A tyrosine on a strand, offering both an aromatic face and a hydroxyl for hydrogen bonding, stood out in a binding site built largely from loops. The site belonged to thymidine kinase from Bacillota, and the binder was a helical minibinder of 83 residues. All structures and outcomes here were computed, with a model's assessment of the interface deciding each comparison and nothing measured in an assay.

Target sequence: MKKQGRLIVHTGSMFSGKTTSLWRELYRMRIANYKIVAFKPSIDSRDDERKIVSHDNLELDAHKVENLREILAYAKNKDIDCIGIDELQFFPNDPGEVIDIFNELMAMKITIVVSGLDMDYKTQPFEIIKEIMPIADELVKHHAICASCGEDAWASYRKTSDESRIQIGSKDLYEPLCRSCYNKKMKEKEKYKNQISLEDI

Starting binder: GEAARRREEAKEDFFRRVEEKAARAREALRGDEELLREVDELVERLLRREEKGLIGEYEPFLFWAEMMLLELQERAAERRAAQ

In silico complex, binder last:
């Protein structure tokens, strides 16, 4: 590895492929015999507690941790070339602490590859991703395909109950939309808010 | 201080919204005691994480909770189809 580690950030909305990109980078490094370790937040999927699973079912072993300080503690006595961190937005660390932890890891010649959502369905940024973007050596915003027009999606749109036929899975509740289609749907939603059930507020 | 007050208000709003979603899930899962217990466990897990200071921003967890509750409903639908 280089004299100092680097920070690579994969971000985007739901369905954008950001987790797959994290997996592909880590997998390529593992094949090349780099020492890699992956982590994910302990928010618990019922399946595969020690694996990061992408939407296309690529699997790599991952440690569940509750706090990013645990990653720093893990790394201090180990020969590690690269650390992968999935679902960064779930970690409880304030952004200043995240930056400090990442700088310490990079000073140990560890490259960090993270994946996380950039904004919620109301297009408000998740603070942890917002604050680390300026210190990234590489930053990639991934885009799904707009469900309405087929252009690059921008955000995750939360459907109303009228727009969803079956509430099964995240794809039935949320859809990726480009900026134009998103704004159009939000404007339409506001027009009918007095007739929308309270749950849609 | 003011930051602590804003956090307390955000916490109250978060758990109110979680309970609204849980209540809707319980209606959809009526009759399936195992899955109803899983809804309760999900809410309890979030409460414990908050007590331990393991929730930074609330919005990712609201998003996560909604997805998990949908997963329970998918499992219920699979059980009905298998009968």
């Amino acid at each position: 590895m280089k004299k100092q580690g680097r920070l690579i950030v994969h971000t985007g909305s739901m369905f954008s492929g950001k987790t797959t990109s994290l997996w592909r980078e880590l997998y390529r490094m593992r094949i090349a015999n780099y020492k890699i370790v992956a982590f994910k937040p302990s928010i618990d999927s019922r399946d595969d507690e020690r694996k990061i699973v992408s939407h296309d079912n690529l699997e790599l072993d991952a440690h569940k941790v509750e706090n990013l300080r645990e990653i720093l503690a893990y790394a201090k006595n180990k020969d590690i070339d690269c650390i992968g961190i999935d679902e960064l937005q779930f970690f409880p660390n304030d952004p200043g602490e995240v930056i400090d932890i990442f700088n310490e890891l990079m000073a140990m010649k560890i490259t960090i590859v993270v994946s996380g959502l950039d904004m919620d369905y109301k297009t408000q940024p998740f603070e942890i991703i917002k604050e680390i973007m300026p210190i990234a050596d590489e930053l990639v915003k991934h885009h799904a395909i707009c469900a309405s027009c087929g252009e690059d999606a921008w955000a995750s749109y939360r459907k109303t109950s009228d727009e969803s036929r079956i509430q099964i899975g995240s794809k039935d509740l949320y859809e990726p939309l480009c900026r134009s289609c998103y704004n159009k749907k939000m404007k339409e939603k506001e027009k009918y808010k007095n007739q929308i059930s309270l749950e849609d507020i | 201080g003011e930051a602590a007050r804003r956090r307390e208000e955000a916490k109250e709003d978060f758990f109110r919204r979680v309970e609204e979603k849980a209540a809707r899930a319980r209606e959809a899962l009526r009759g399936d005691e195992e899955l109803l217990r899983e809804v309760d466990e999900l809410v309890e897990r979030l409460l414990r994480r908050e007590e331990k200071g393991l929730i930074g921003e609330y919005e990712p967890f609201l998003f996560w909770a909604e997805m998990m509750l949908l997963e329970l409903q998918e499992r219920a639908a699979e059980r009905r189809a298998a009968q």

The tyrosine was target Y174, and the binder's third helix lay across it, also reaching target I43, F90 and F126. Each candidate was made from the best design so far, called the reference, and compared with it. The starting binder was the first reference.

The first candidate combined E57→F, in the loop before the third helix, with P60→N, near the start of that helix, and it ranked far worse. Binder E57 had rested against target F126 and E127 and hydrogen-bonded to the backbone of E127 and I128, while binder P60 had nestled among target Q89, F90 and F126. The candidate could not be placed reliably, so its new contacts were unknown. A phenylalanine side chain cannot make those hydrogen bonds, and asparagine is a polar substitute for a proline between aromatic rings. Either change could have been responsible, and neither was kept.

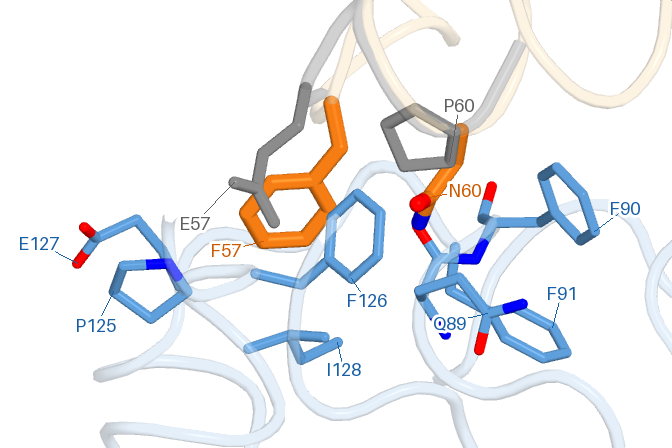
E57→F and P60→N are laid onto the earlier pose near target Q89, F90, F126, E127 and I128, with old side chains gray, new ones orange and target residues blue. Throughout, dashed lines are the polar contacts of just the one model drawn; the text goes by what most predictions agree on, which may be fewer bonds.

Pairing M68→R with E74→F, both in the third helix, gave a predicted loss. Binder M68 had only grazed target D44, whereas binder E74 had lain against target I168 and G169 and hydrogen-bonded to the G169 backbone. Removing that bond may have mattered, but with simultaneous changes and no dependable model of the complex, the cause stayed open. The reference stood.

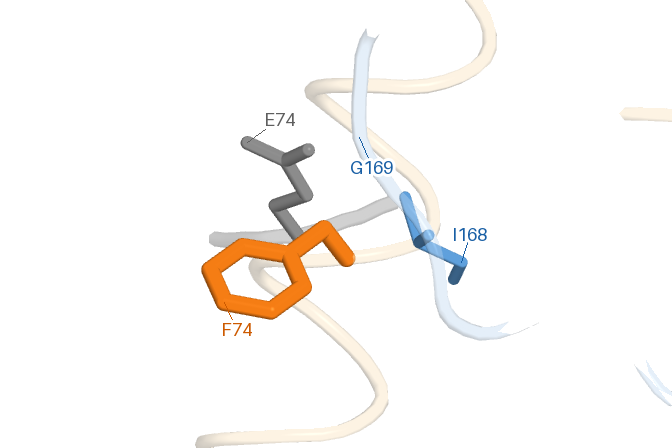
E74→F is shown beside target I168 and G169.

With F63→M alone, in the third helix, predicted binding was greatly reduced. The binder's phenylalanine had touched target L117 and Y174, and the methionine version had no trustworthy placement. Methionine is also hydrophobic, but it is more flexible and lacks the flat ring, a difference that this starting sequence apparently tolerated poorly.

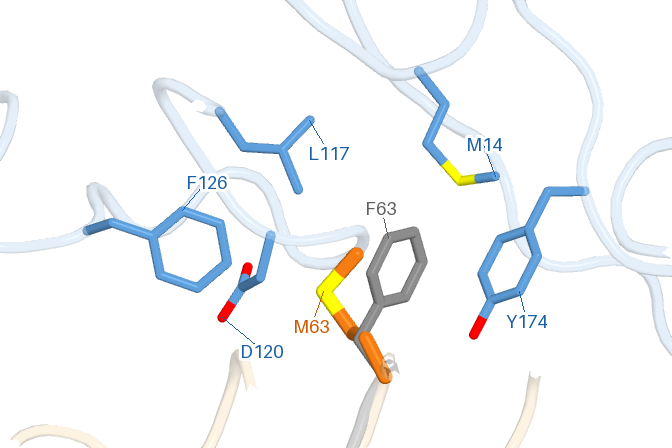
F63→M is superimposed on the earlier pose among target M14, L117, D120, F126 and Y174.

E66→D shortened an acidic side chain in the binder's third helix, and the modelled interface improved. The glutamate had formed a salt bridge with target R158, a hydrogen bond to Y174 and a contact with L173. Aspartate preserved all of these and also settled against Y174, as did neighboring binder M67. The shorter side chain plausibly let the helix sit closer to the tyrosine without giving up its polar partners. This candidate became the reference.

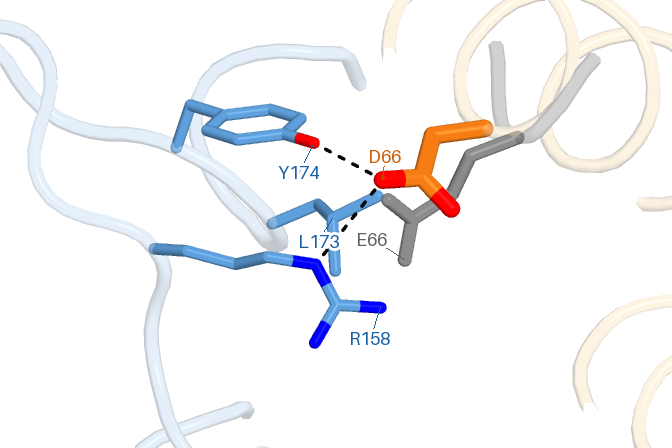
E66→D appears with target R158, L173 and Y174.

A large predicted loss followed E59→A, at the beginning of the third helix. Binder E59 had sat close to the like charge of target D120, but it had also made close contact with both D120 and F126. Alanine would remove the repulsion along with most of that surface. The surface may have been worth more, although the candidate's position was too uncertain to confirm this. E59 stayed.

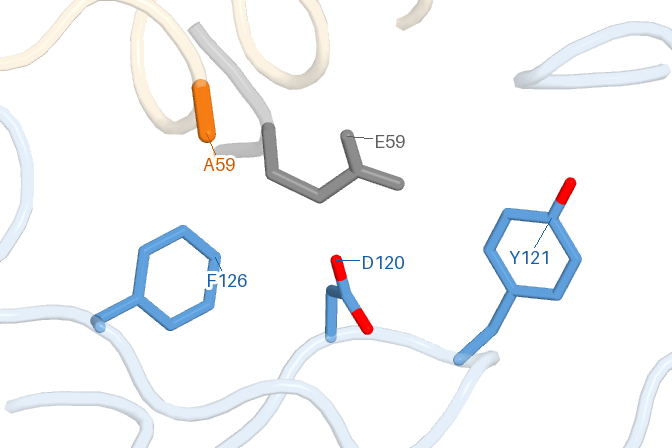
E59→A is shown near target D120, Y121 and F126.

F63→M was then tried on the reference carrying D66, where it ranked far worse. In this background the binder's ring had been broadly engaged, touching target M14, L117, D120, Y121, F126 and Y174. Once more the methionine candidate yielded no reliable arrangement, so the shorter acid at binder position 66 had not been enough to accommodate it.

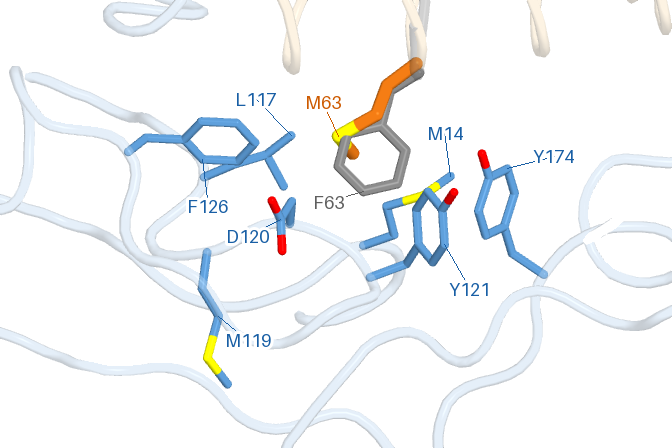
F63→M is laid onto the earlier pose amid target M14, L117, D120, Y121, F126 and Y174.

The next candidate joined L47→R, in the second helix, to F63→M, and produced a large predicted gain. Binder M63 retained target M14, D120, Y121 and Y174 as partners but no longer reached L117 or F126. Elsewhere, binder K21 gained a contact and salt bridge with target E199, binder D66 came near that same negative charge, and binder R45 lost touch with target S45.

Neither leucine nor arginine at binder position 47 had a steady contact with the target, yet L47→R was all that separated this candidate from the preceding one. It may have altered how the binder's helices sat together, but the contacts did not establish a mechanism. Both changes entered the reference alongside D66.

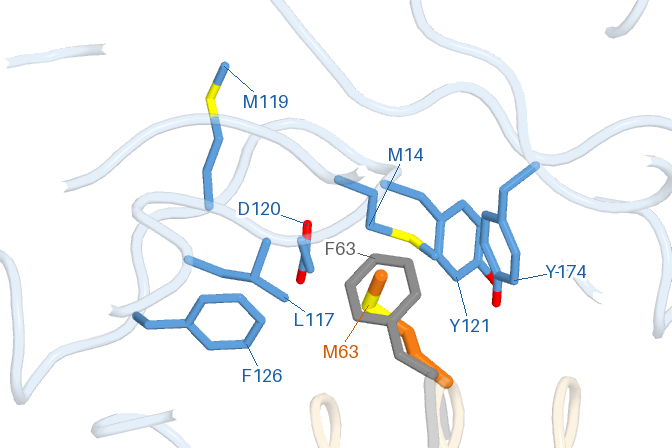
F63→M is shown among target M14, L117, D120, Y121, F126 and Y174.

After L70→R, farther along the third helix, the modelled interface deteriorated sharply. Binder L70 had leaned on target G169 and L173, and no credible placement emerged for the arginine candidate. A long, charged side chain was probably a poor match for a close approach to a glycine and a leucine. The change was dropped.

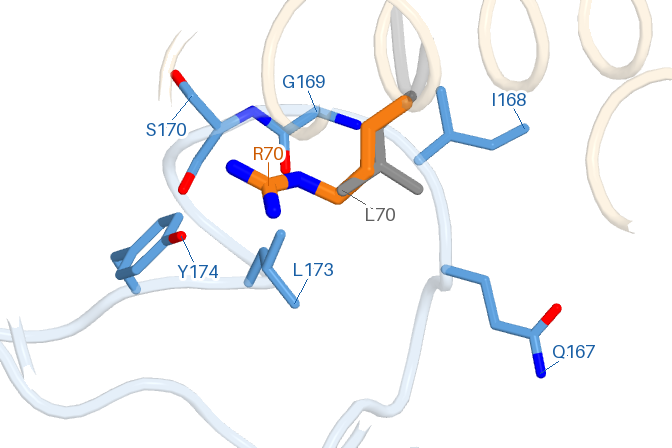
L70→R is overlaid on the earlier pose beside target I168, G169, S170 and L173.

E59→W put a large aromatic group at the head of the third helix and ranked far worse. Where glutamate had touched target D120 and F126, tryptophan touched only D120. Binder R49 also lost a hydrogen bond to target S42, binder L70 parted from target G169, and binder R45 came near the like charge of target R46. These scattered effects suggested that the bulky ring had shifted the binder. Alanine and tryptophan had both removed the charge near D120 and both fared poorly, so the fit of glutamate seemed to outweigh its apparent mismatch.

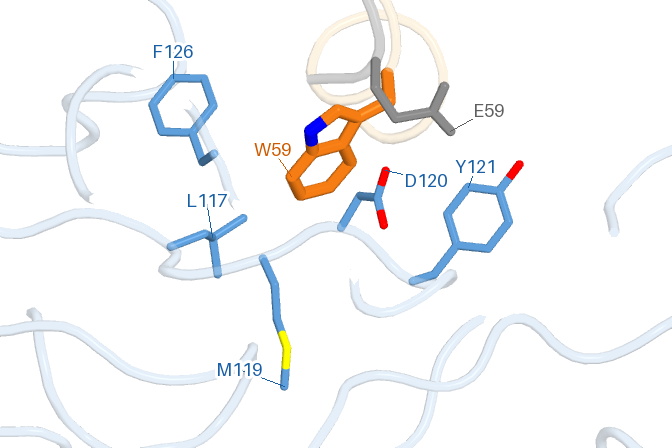
E59→W appears near target L117, D120, Y121 and F126.

Predicted binding was improved by M68→Q in the third helix. In the reference, binder M68 had simply rested against target R46, while glutamine formed a hydrogen bond with it. An amide of similar length can accept a hydrogen bond from arginine, which likely suited this polar part of the site better. Binder L70 lost its contact with target G169, but the balance was favorable, and Q68 was carried forward.

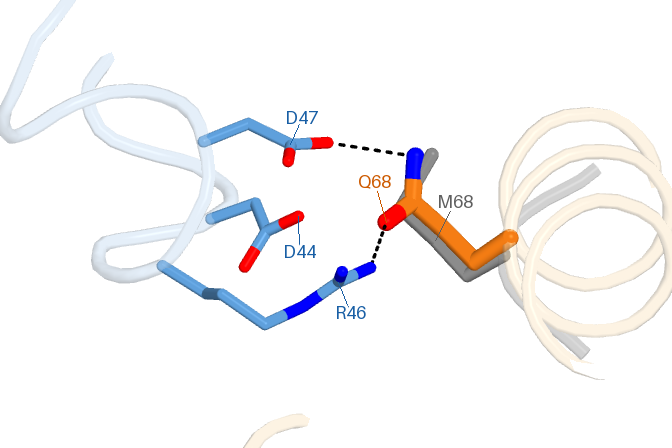
M68→Q is shown with target D44, R46 and D47.

D66→L, which made that third-helix position nonpolar, brought a large predicted loss. Binder D66 had held the salt bridge to target R158 and the hydrogen bond to Y174, while touching L173 and Y174. Leucine would relieve the repulsion from nearby target E199 but could supply neither polar bond. Although the new complex was too uncertain to read, the result fitted a preference for a carboxylate here, ideally the shorter one.

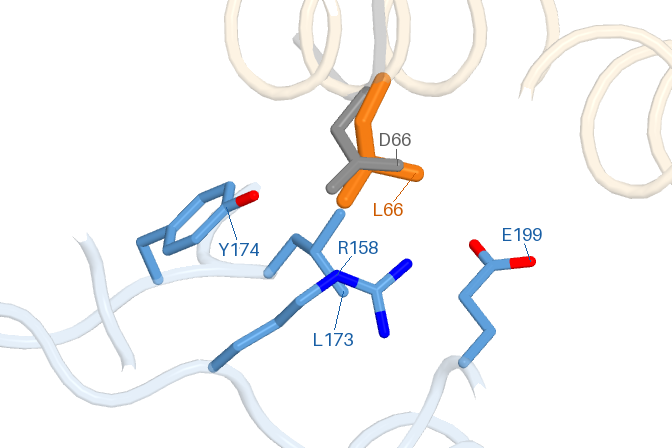
D66→L is superimposed on the earlier pose with target R158, L173, Y174 and E199.

The candidate with E57→W, in the loop leading into the third helix, ranked far worse. Binder E57 had contacted target F126 and E127 and hydrogen-bonded to the E127 backbone. Tryptophan lay against target P95, E127 and I128 instead, and binder M63 picked up a contact with target F126. The added nonpolar surface apparently did not repay the lost backbone bond. That reading also fitted the earlier candidate containing E57→F, though P60→N had confounded that comparison.

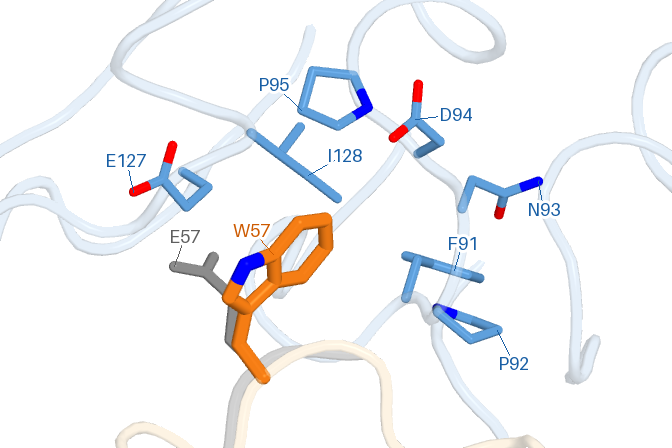
E57→W is shown near target F91, P92, P95, E127 and I128.

When E38→Q in the second helix was combined with F61→K in the third, predicted binding fell steeply. Binder E38 had formed a salt bridge with target R46, and binder F61 had fitted against target I43 and F90. One change removed a charge pairing and the other introduced a charge at a hydrophobic patch. Both were plausible liabilities, but their effects could not be separated, and the candidate had no well-defined position on the target.

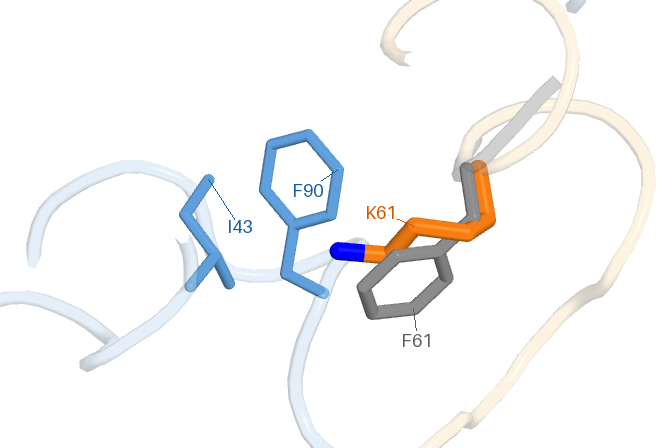
F61→K is laid onto the earlier pose next to target I43 and F90.

M63→F restored the starting residue in the third helix, and the modelled interface deteriorated greatly. Methionine had touched target M14, D120, Y121 and Y174. Phenylalanine kept M14 and Y174 and reached L117, but gave up D120 and Y121, while binder R24 lost its hydrogen bond to target S197. With R47, D66 and Q68 in the binder, methionine was therefore preferred in its own right, perhaps because it adapted better to this arrangement. The preference had run the other way in both backgrounds containing binder L47. M63 was retained.

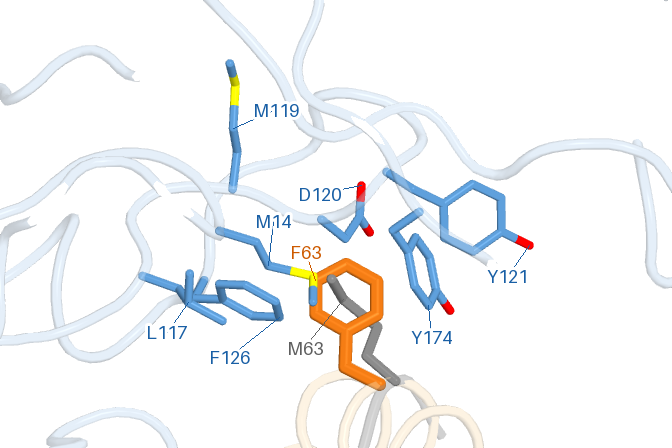
M63→F appears among target M14, L117, D120, Y121, F126 and Y174.

Q68→D, in the third helix, resulted in a large predicted loss. Binder Q68 had hydrogen-bonded to target R46, and the aspartate candidate could not be positioned with any certainty. An acid might seem a natural partner for arginine, but aspartate is shorter than either glutamine or methionine and is less favorable within a helix. Its charge may also have been unwelcome near target D44 and D47.

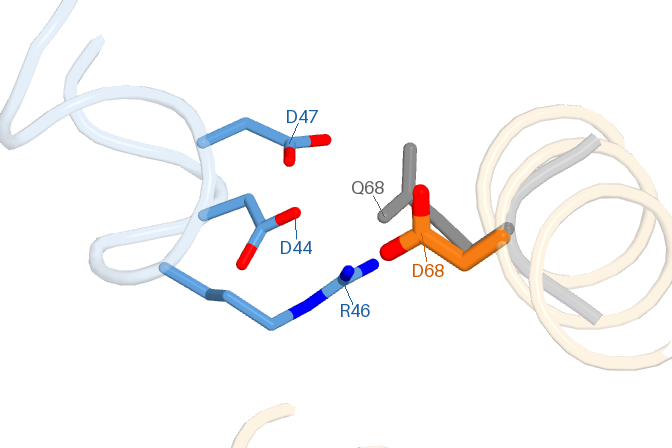
Q68→D is overlaid on the earlier pose beside target D44, R46 and D47.

With R45→Y in the second helix, the candidate ranked far worse. Binder R45 had lain against target D44 and formed a salt bridge with it. Tyrosine offered bulk without the positive charge, so loss of that pairing was the likeliest explanation, though there was no dependable structure to check it against.

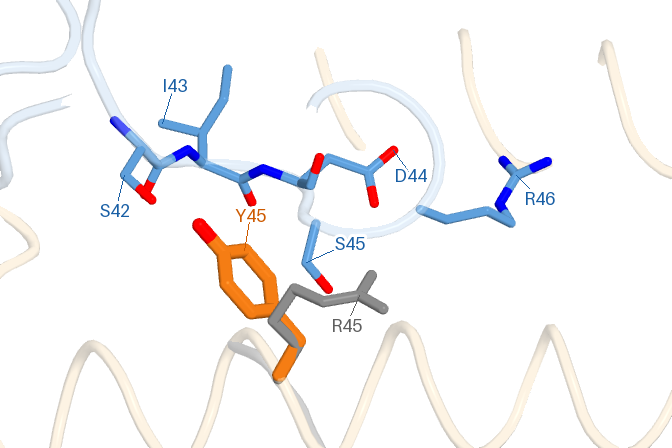
R45→Y is shown alongside target S42, I43, D44, S45 and R46.

The best design overall carried L47→R, F63→M, E66→D and M68→Q. It ranked far better than the starting binder, and its interface was predicted with confidence.

Final binder: GEAARRREEAKEDFFRRVEEKAARAREALRGDEELLREVDELVERLRRREEKGLIGEYEPFLMWADMQLLELQERAAERRAAQ

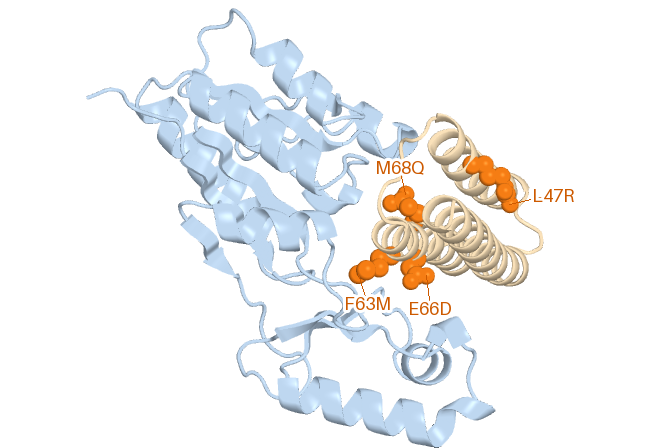
The whole final complex is shown with the target pale blue, the binder pale orange and the side chains that differ from the start as orange spheres.

Against this target, the predictions favored a helix with a nonpolar face and well-matched polar groups around it. Binder P60, F61 and W64 covered the target patch formed by I43, F90 and F126, although none was tested alone. Binder M63 and M67 met target M14 and Y174. Methionine was favored at position 63 only in binders that also carried R47, and phenylalanine was favored with L47, so those positions were best treated as a pair.

Among the binder's polar positions, the predictions favored a short acid at 66 for target R158 and Y174, a neutral amide at 68 for target R46, and arginine at 45 for target D44. They also favored glutamate at 57 for the backbone of target E127, and glutamate at 59 despite its closeness to target D120. The binder substitutions to avoid were large aromatics at 45, 57 or 59, alanine at 59, leucine at 66, aspartate at 68 and arginine at 70. Added bulk did not make up for a lost salt bridge or hydrogen bond in these models, and neither did relief from a nearby like charge.